An arginine on one strand of the salivary secreted peptide of the stable fly, Stomoxys calcitrans, was the landmark of this binding site. In the starting complex it met several residues of a nanobody (VHH) at once, and it shared the site with a lysine, a tryptophan and a stretch of leucines and threonines.

Target sequence, possibly one domain of the protein: MRSLLFFAMMATLATVALSRSGFWGHRESGDTLIYSKDIQVSAKTDKIVTKKVSYDPWFSRPRITAVVVTDNFKDSYGAEPTLLRGGVGQKYVNILLTGQMSKGIDSTVKIYGKK

Starting nanobody: EVQLVESGGGLVQAGDSLRLSCTASGRTLRGYLVAWFRQAPGKEREFVSVIAPIGGVTDYADSVRGRFSISADSAKNTVYLQMNSLKPEDTAVYYCAVARPSSGMNAPLPSYYAHWGQGTQVTVSS

The two are predicted to dock like this:
Amino acid sequence: MRSLLFFAMMATLATVALSRSGFWGHRESGDTLIYSKDIQVSAKTDKIVTKKVSYDPWFSRPRITAVVVTDNFKDSYGAEPTLLRGGVGQKYVNILLTGQMSKGIDSTVKIYGKK
Amino acid sequence: EVQLVESGGGLVQAGDSLRLSCTASGRTLRGYLVAWFRQAPGKEREFVSVIAPIGGVTDYADSVRGRFSISADSAKNTVYLQMNSLKPEDTAVYYCAVARPSSGMNAPLPSYYAHWGQGTQVTVSS
Repeated sequence: MRSLLFFAMMATLATVALSRSGFWGHRESGDTLIYSKDIQVSAKTDKIVTKKVSYDPWFSRPRITAVVVTDNFKDSYGAEPTLLRGGVGQKYVNILLTGQMSKGIDSTVKIYGKK
Repeated sequence: EVQLVESGGGLVQAGDSLRLSCTASGRTLRGYLVAWFRQAPGKEREFVSVIAPIGGVTDYADSVRGRFSISADSAKNTVYLQMNSLKPEDTAVYYCAVARPSSGMNAPLPSYYAHWGQGTQVTVSS
């Protein structure tokens, strides 16, 4: 039983280590999901595709507690997420998703916040 | 190995414009994030602007948004910072820096940048 759980955890960690997911901050008691968007950009041969994801609402601007970018590729060819500005502790965030050569983007951006 | 050279700094009066250049050698800037930081005497380095030359994606610190513009010329392997409506509080040494995008990277933080220019002084008198 423990050996199977260990192998399952090792496999899970290896999968996460190969993905291009990004994590900023940490969940806090009382925070809620304030933004969620699936980002899909088609691959272009011999090119790198990019996408800027902006969260900067005009009103109802909770303090951001966590930003989670999940790479939905099941291999090592997913887009690299970079926080360009704002983020945890702020009321806005700009994120850059950078695809790999000849690969697209398939990522989910989730932002958590607390008033 | 990438090497960065800034140019275009100088002494100007409030309201003037300057254009800084950051030219890279050794490697193309296409695969990098390129950022401008500045450091006034007695202060920590502060983020000014960033560009991903692939796709032309940019961002700016609130203190310079609307006055400064960052751009790239891939043919010259150069990034520019156009600084308009300069104010005395813009006085600083301006540095360009590069980093490859990585998971969890926070582009405004200087610690993520491995390669820096030597800086160029900008002085804005009133």

All structures and all gains or losses in binding were computed predictions, and none was checked by experiment. Residues are numbered sequentially along each chain, not by an antibody scheme. Every substitution was made in the binder and judged against the working design, the best one up to that round.

## Round 1: I54→F + P101→L

Binder I54 in CDR2 rested against target I48, while P101 in CDR3 only grazed target E80, T82 and T98. The pair of substitutions was expected to hurt. L101 reached target T98, but F54 found no stable partner, and binder S103 lost hydrogen bonds to target R20 and E80. Either substitution could have been responsible.

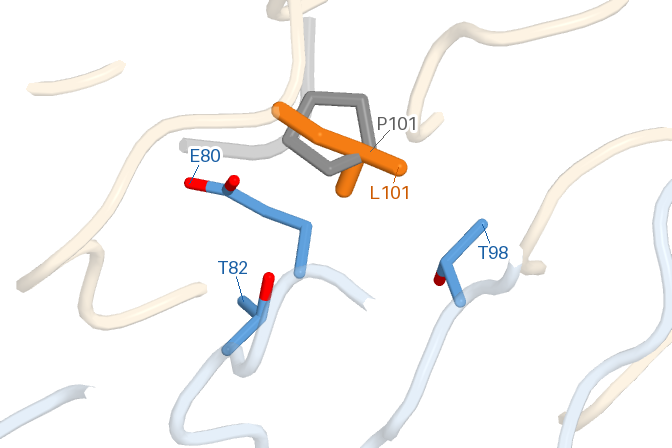
P101→L beside target E80, T82 and T98, with the old side chain in gray, the new one in orange and target residues in blue. These views use one predicted model apiece and draw its polar contacts as dashes; the text goes by what most predictions agree on, which may be fewer bonds.

## Round 2: G104→E

The backbone of G104 in CDR3 hydrogen-bonded to target W24. Glutamate here was computed to be unfavorable. It held no lasting contact, and binder S102 and S103 formed new backbone bonds to target T82 and P81. The negative charge may have been unwelcome, but the contacts did not establish a cause.

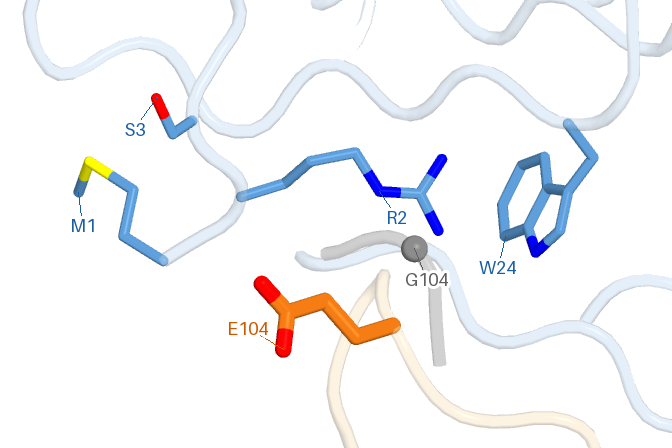
G104→E with target M1, R2, S3 and W24.

## Round 3: V57→I + G104→L

V57 in CDR2 lay against target K52 and L96, and G104 bonded to target W24. By the model, this variant was far less likely to bind. It could not be placed reliably on the target, so no contacts could explain the loss.

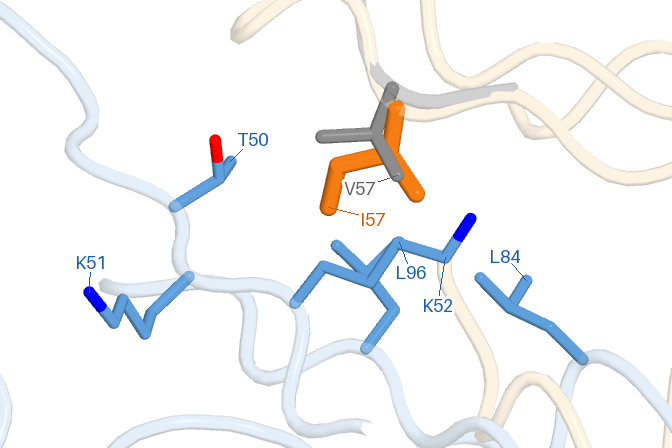
V57→I laid onto the earlier design's pose, near target T50, K52 and L96.

## Round 4: A107→L

A107 in CDR3 paired its backbone with that of target L83 and touched target L84. Leucine was predicted to be severely damaging, and no dependable binding mode emerged. Backbone pairing holds two chains close together, which probably left too little room for a bulky side chain.

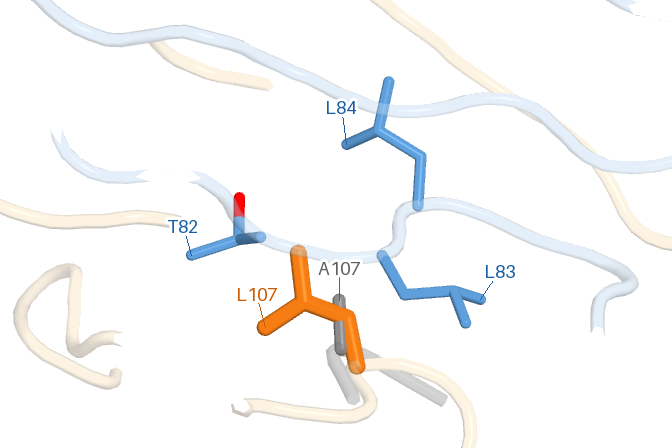
A107→L with target T82, L83 and L84.

## Round 5: V57→L

Leucine replaced the valine that lay on target K52 and L96. The result was expected to be a much weaker binder. L57 kept both partners and added target T50 and K51, so the contacts did not explain the drop. Its shape may have mattered, since leucine lacks the branch next to the backbone that suits valine to extended strands.

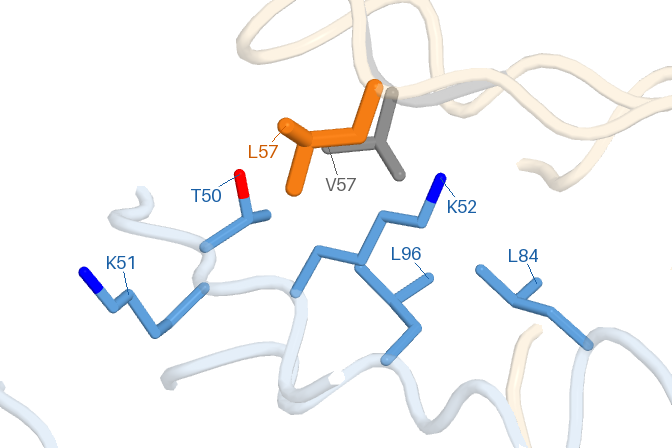
V57→L among target T50, K51, K52 and L96.

## Round 6: I54→L + S103→R

Binder I54 touched target I48, and S103 hydrogen-bonded to target E80 and the backbone of R20 and S21. Together the substitutions were computed to be unfavorable. L54 still met I48. R103 spread over more of the target but came close to its R20, and binder G104 lost its bond to W24. Repulsion between the arginines may have contributed.

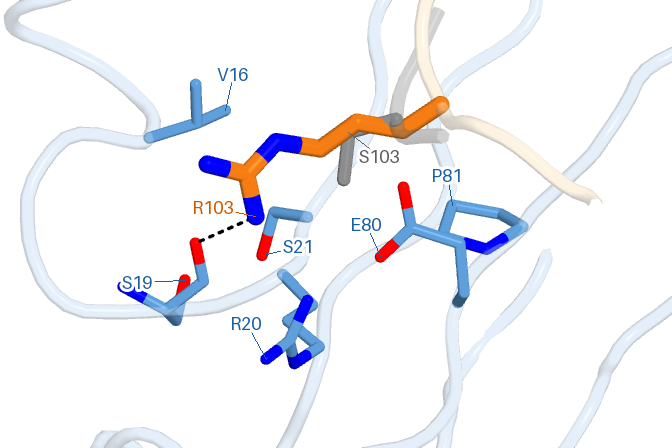
S103→R with target S19, R20, S21, E80 and P81.

## Round 7: G55→L + S102→N

G55 in CDR2 skimmed target T50, and S102 in CDR3 lightly brushed target E80, P81 and T82. This pair was expected to hurt badly. The modelled complex was too uncertain to interpret. Losing a glycine could have strained the CDR2 turn, although the asparagine could not be ruled out.

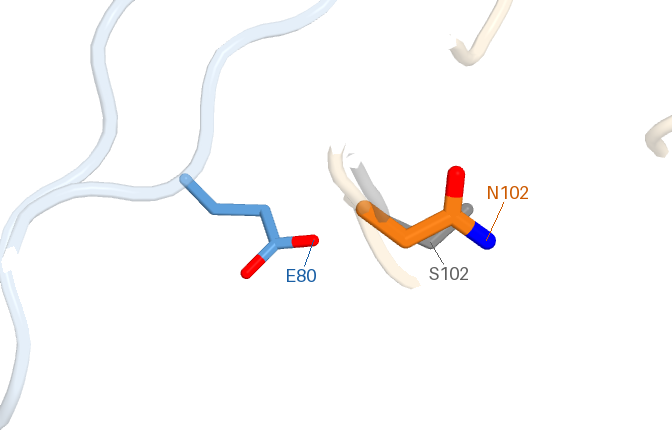
S102→N laid onto the earlier design's pose, near target E80.

## Round 8: D59→Y + G104→A

D59 in CDR2 formed a salt bridge with target K52, hydrogen-bonded to N94 and leaned on R85, while binder G104 bonded to target W24. The combination was predicted to be highly damaging, and it gave no trustworthy pose. Removing a small acid from between two basic residues was a plausible cause, though it was not tested alone here.

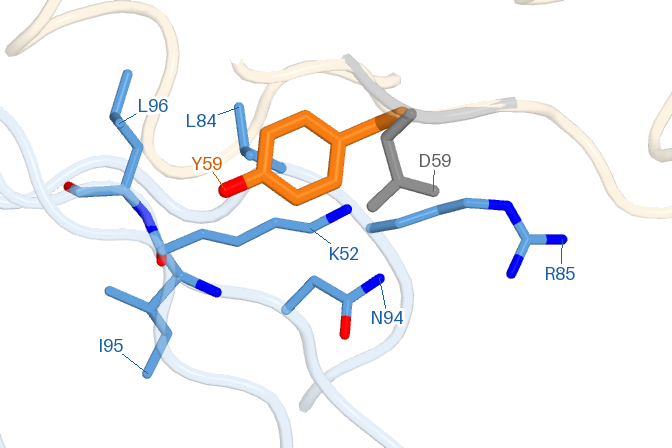
D59→Y laid onto the earlier design's pose, among target K52, R85, N94 and L96.

## Round 9: I54→T + M105→L

Binder I54 contacted target I48, and M105 lay on target T82 with backbone bonds to W24 and L83. The variant was less likely to bind, by the model. T54 kept I48 and L105 kept T82 and L83, but binder positions 104 and 105 both let go of W24, and S103 traded bonds to target R20 and E80 for contact with P81. A shifted CDR3 may have been the cost.

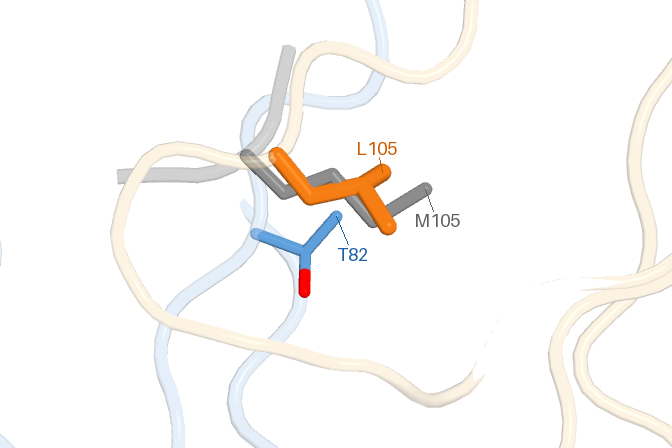
M105→L beside target T82.

## Round 10: G104→R

Arginine replaced the glycine whose backbone bonded to target W24. It was predicted to be tolerated, with no clear gain, and was not kept. Like glutamate, it had no stable partner, and binder S102 and S103 again bonded to target T82 and P81. Glycine was therefore not essential, and charge may have separated the two outcomes.

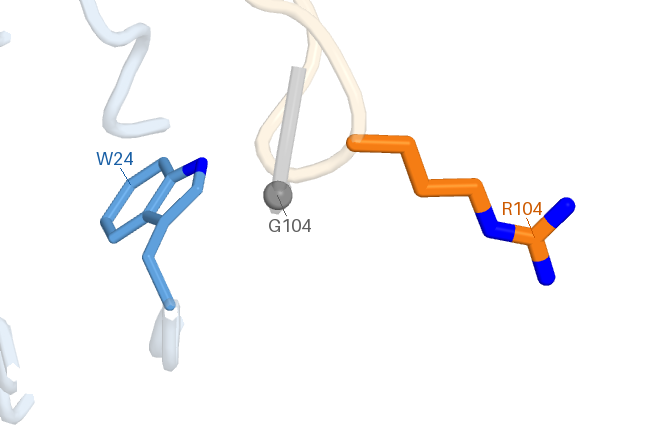
G104→R beside target W24.

## Round 11: V57→I + N106→T

Binder V57 sat on target K52 and L96, and N106 in CDR3 scarcely reached target W24 and L83. The pair was expected to help, and both substitutions entered the working design. T106 hydrogen-bonded to W24, while I57 added target T50 and K51. Leucine had touched the same residues and fared badly, so isoleucine's valine-like branching may have fitted better, but neither substitution could be credited alone.

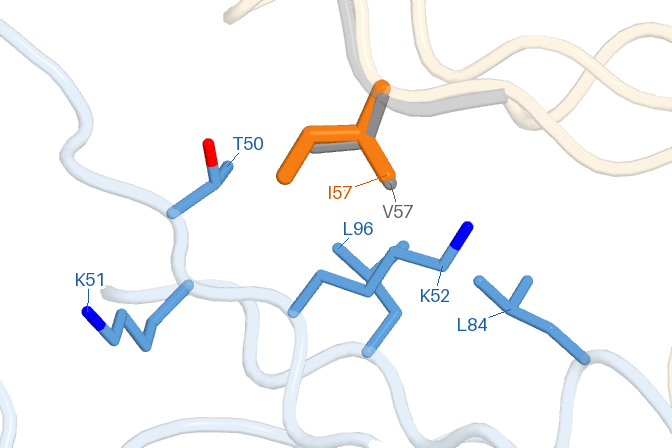
V57→I among target T50, K51, K52 and L96.

## Round 12: A52→Y

Binder A52 in CDR2 made only glancing contact with target L96. Tyrosine was predicted to be advantageous and was carried forward. It lay across target T50, L96 and T98, while binder I57 withdrew from T50 and K51, and binder L33 from T82. The ring probably covered a partly nonpolar strand surface that alanine was too short to reach.

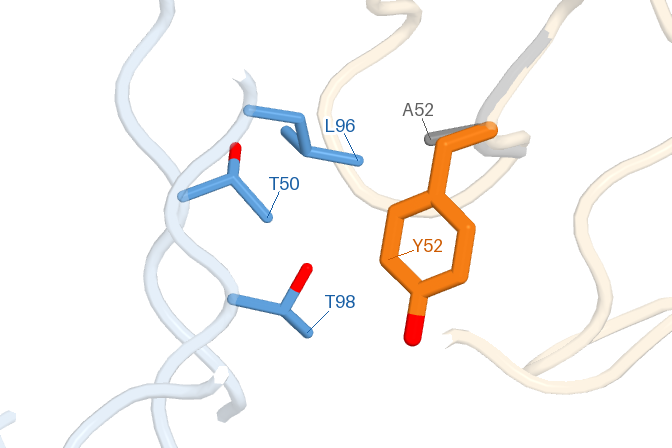
A52→Y with target T50, L96 and T98.

## Round 13: P108→A

P108 in CDR3 rested on target L84. The alanine variant was expected to be a stronger binder and became the working design. A108 made a backbone-to-backbone hydrogen bond with L84 and touched target R85. Proline has no amide hydrogen to donate, so alanine likely extended the pairing begun by binder A107. Elsewhere, binder F47 met R85, and I54 and S102 gained backbone bonds to target T50 and T82, although binder M105 left T82.

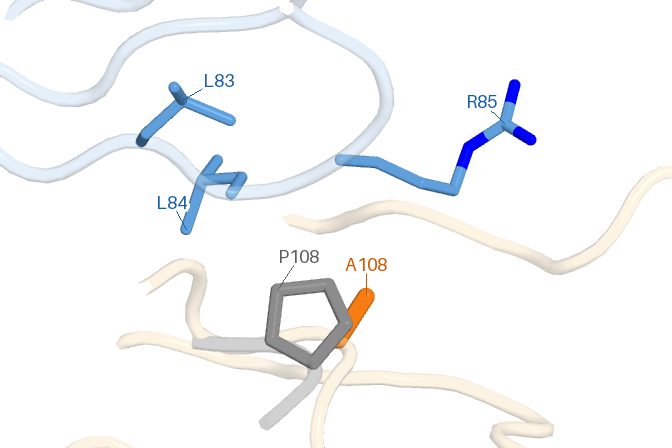
P108→A with target L83, L84 and R85.

## Round 14: G55→H

Histidine replaced the CDR2 glycine that just reached target T50. This was computed to be strongly unfavorable. H55 touched target V49 and hydrogen-bonded to T50, but binder I54 lost its backbone bond to T50. The turn may have depended on glycine's flexibility, which would also fit round 7.

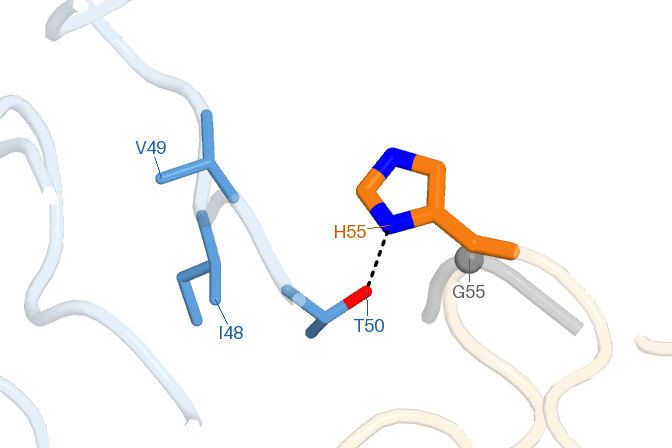
G55→H with target I48, V49 and T50.

## Round 15: P101→V + S103→N

Binder P101 grazed target E80, T82 and T98, and S103 now lay against target W24 and P81 with a backbone bond to E80. The pair was predicted to be neutral and was not adopted. V101 settled on E80 and T98, while N103 kept E80 and P81 and exchanged W24 for a bond to the backbone of target S21. Gains and losses may have cancelled.

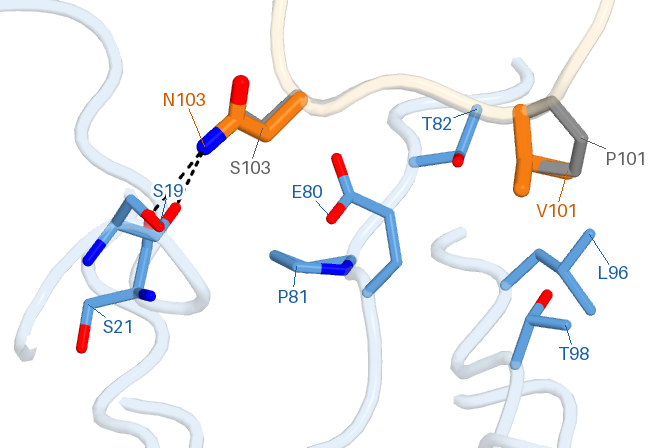
S103→N + P101→V with target S21, E80, P81, T82 and T98.

## Round 16: L33→F

L33 in CDR1 was only marginally in touch with target T82, L84 and L96. Phenylalanine made the design far less likely to bind, by the model. The ring contacted all three, but binder I54 and S102 lost their backbone bonds to the target, and S103 left target W24. The extra bulk may have wedged the neighboring loops away.

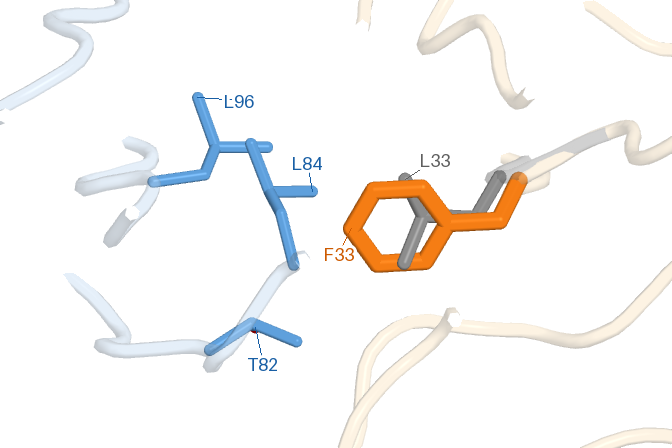
L33→F with target T82, L84 and L96.

## Round 17: P101→E

Glutamate replaced the proline at the fringe of target E80, T82 and T98. It was expected to hurt. E101 made no persistent contact, and binder S102 and S103 lost backbone bonds to T82 and E80. Repulsion from target E80 was a possible reason.

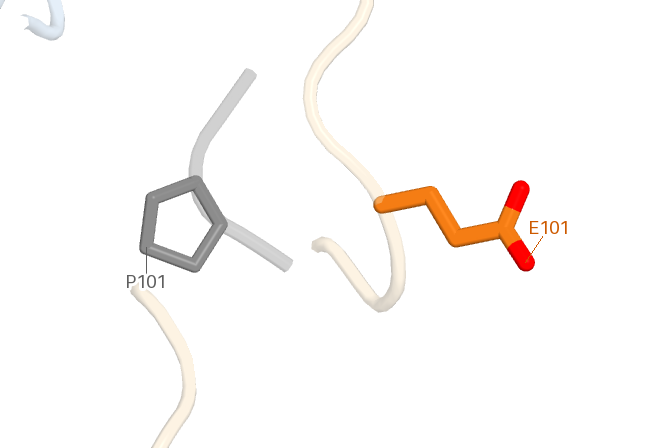
P101→E, with the old binder laid onto the new pose and no target residue near enough to draw.

## Round 18: D59→N

Binder D59 now formed salt bridges with both target K52 and R85 and hydrogen-bonded to N94. Asparagine was predicted to be damaging. It kept the N94 bond and touched target L84 and R85, but both salt bridges disappeared. Because the two side chains are nearly the same size, the lost charge was the likely cause.

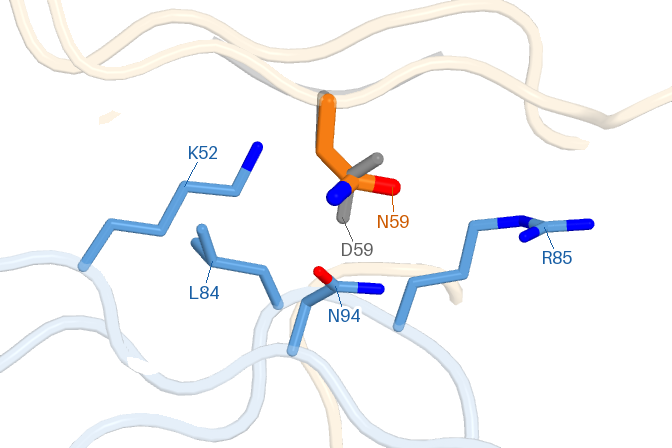
D59→N among target K52, L84, R85 and N94.

## The resulting design

The best design came from round 13 and carried A52→Y + V57→I + N106→T + P108→A. It was expected to be a much stronger binder than the start, and its interface was modelled with confidence.

Final sequence: EVQLVESGGGLVQAGDSLRLSCTASGRTLRGYLVAWFRQAPGKEREFVSVIYPIGGITDYADSVRGRFSISADSAKNTVYLQMNSLKPEDTAVYYCAVARPSSGMTAALPSYYAHWGQGTQVTVSS

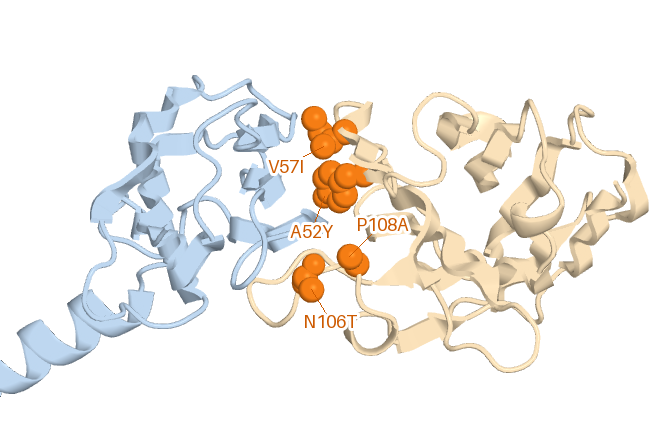
The whole final complex, with the target in pale blue, the binder in pale orange and side chains that differ from the start as orange spheres.

## What this target wanted

In CDR2, the predictions favored tyrosine at 52 over target T50, L96 and T98, isoleucine at 54 against target I48, glycine at 55, and isoleucine or valine at 57 on target K52 and L96. They also favored aspartate at 59 between target K52 and R85, with framework D62 offering R85 another salt bridge.

In CDR3, they favored backbone pairing with target L83 and L84 through alanines at 107 and 108. Threonine at 106, introduced only alongside I57, bonded to the same stretch of backbone in the final complex. Binder residues 102 to 104 added backbone bonds to target T82, E80 and W24.

The predictions argued against phenylalanine at binder position 33, histidine at 55, leucine at 57 or 107, glutamate at 101 or 104, and loss of the charge at 59. Extra contact alone was a poor guide: larger side chains at 33 and 55 touched more of the target, yet displaced backbone hydrogen bonds and were computed to weaken binding sharply.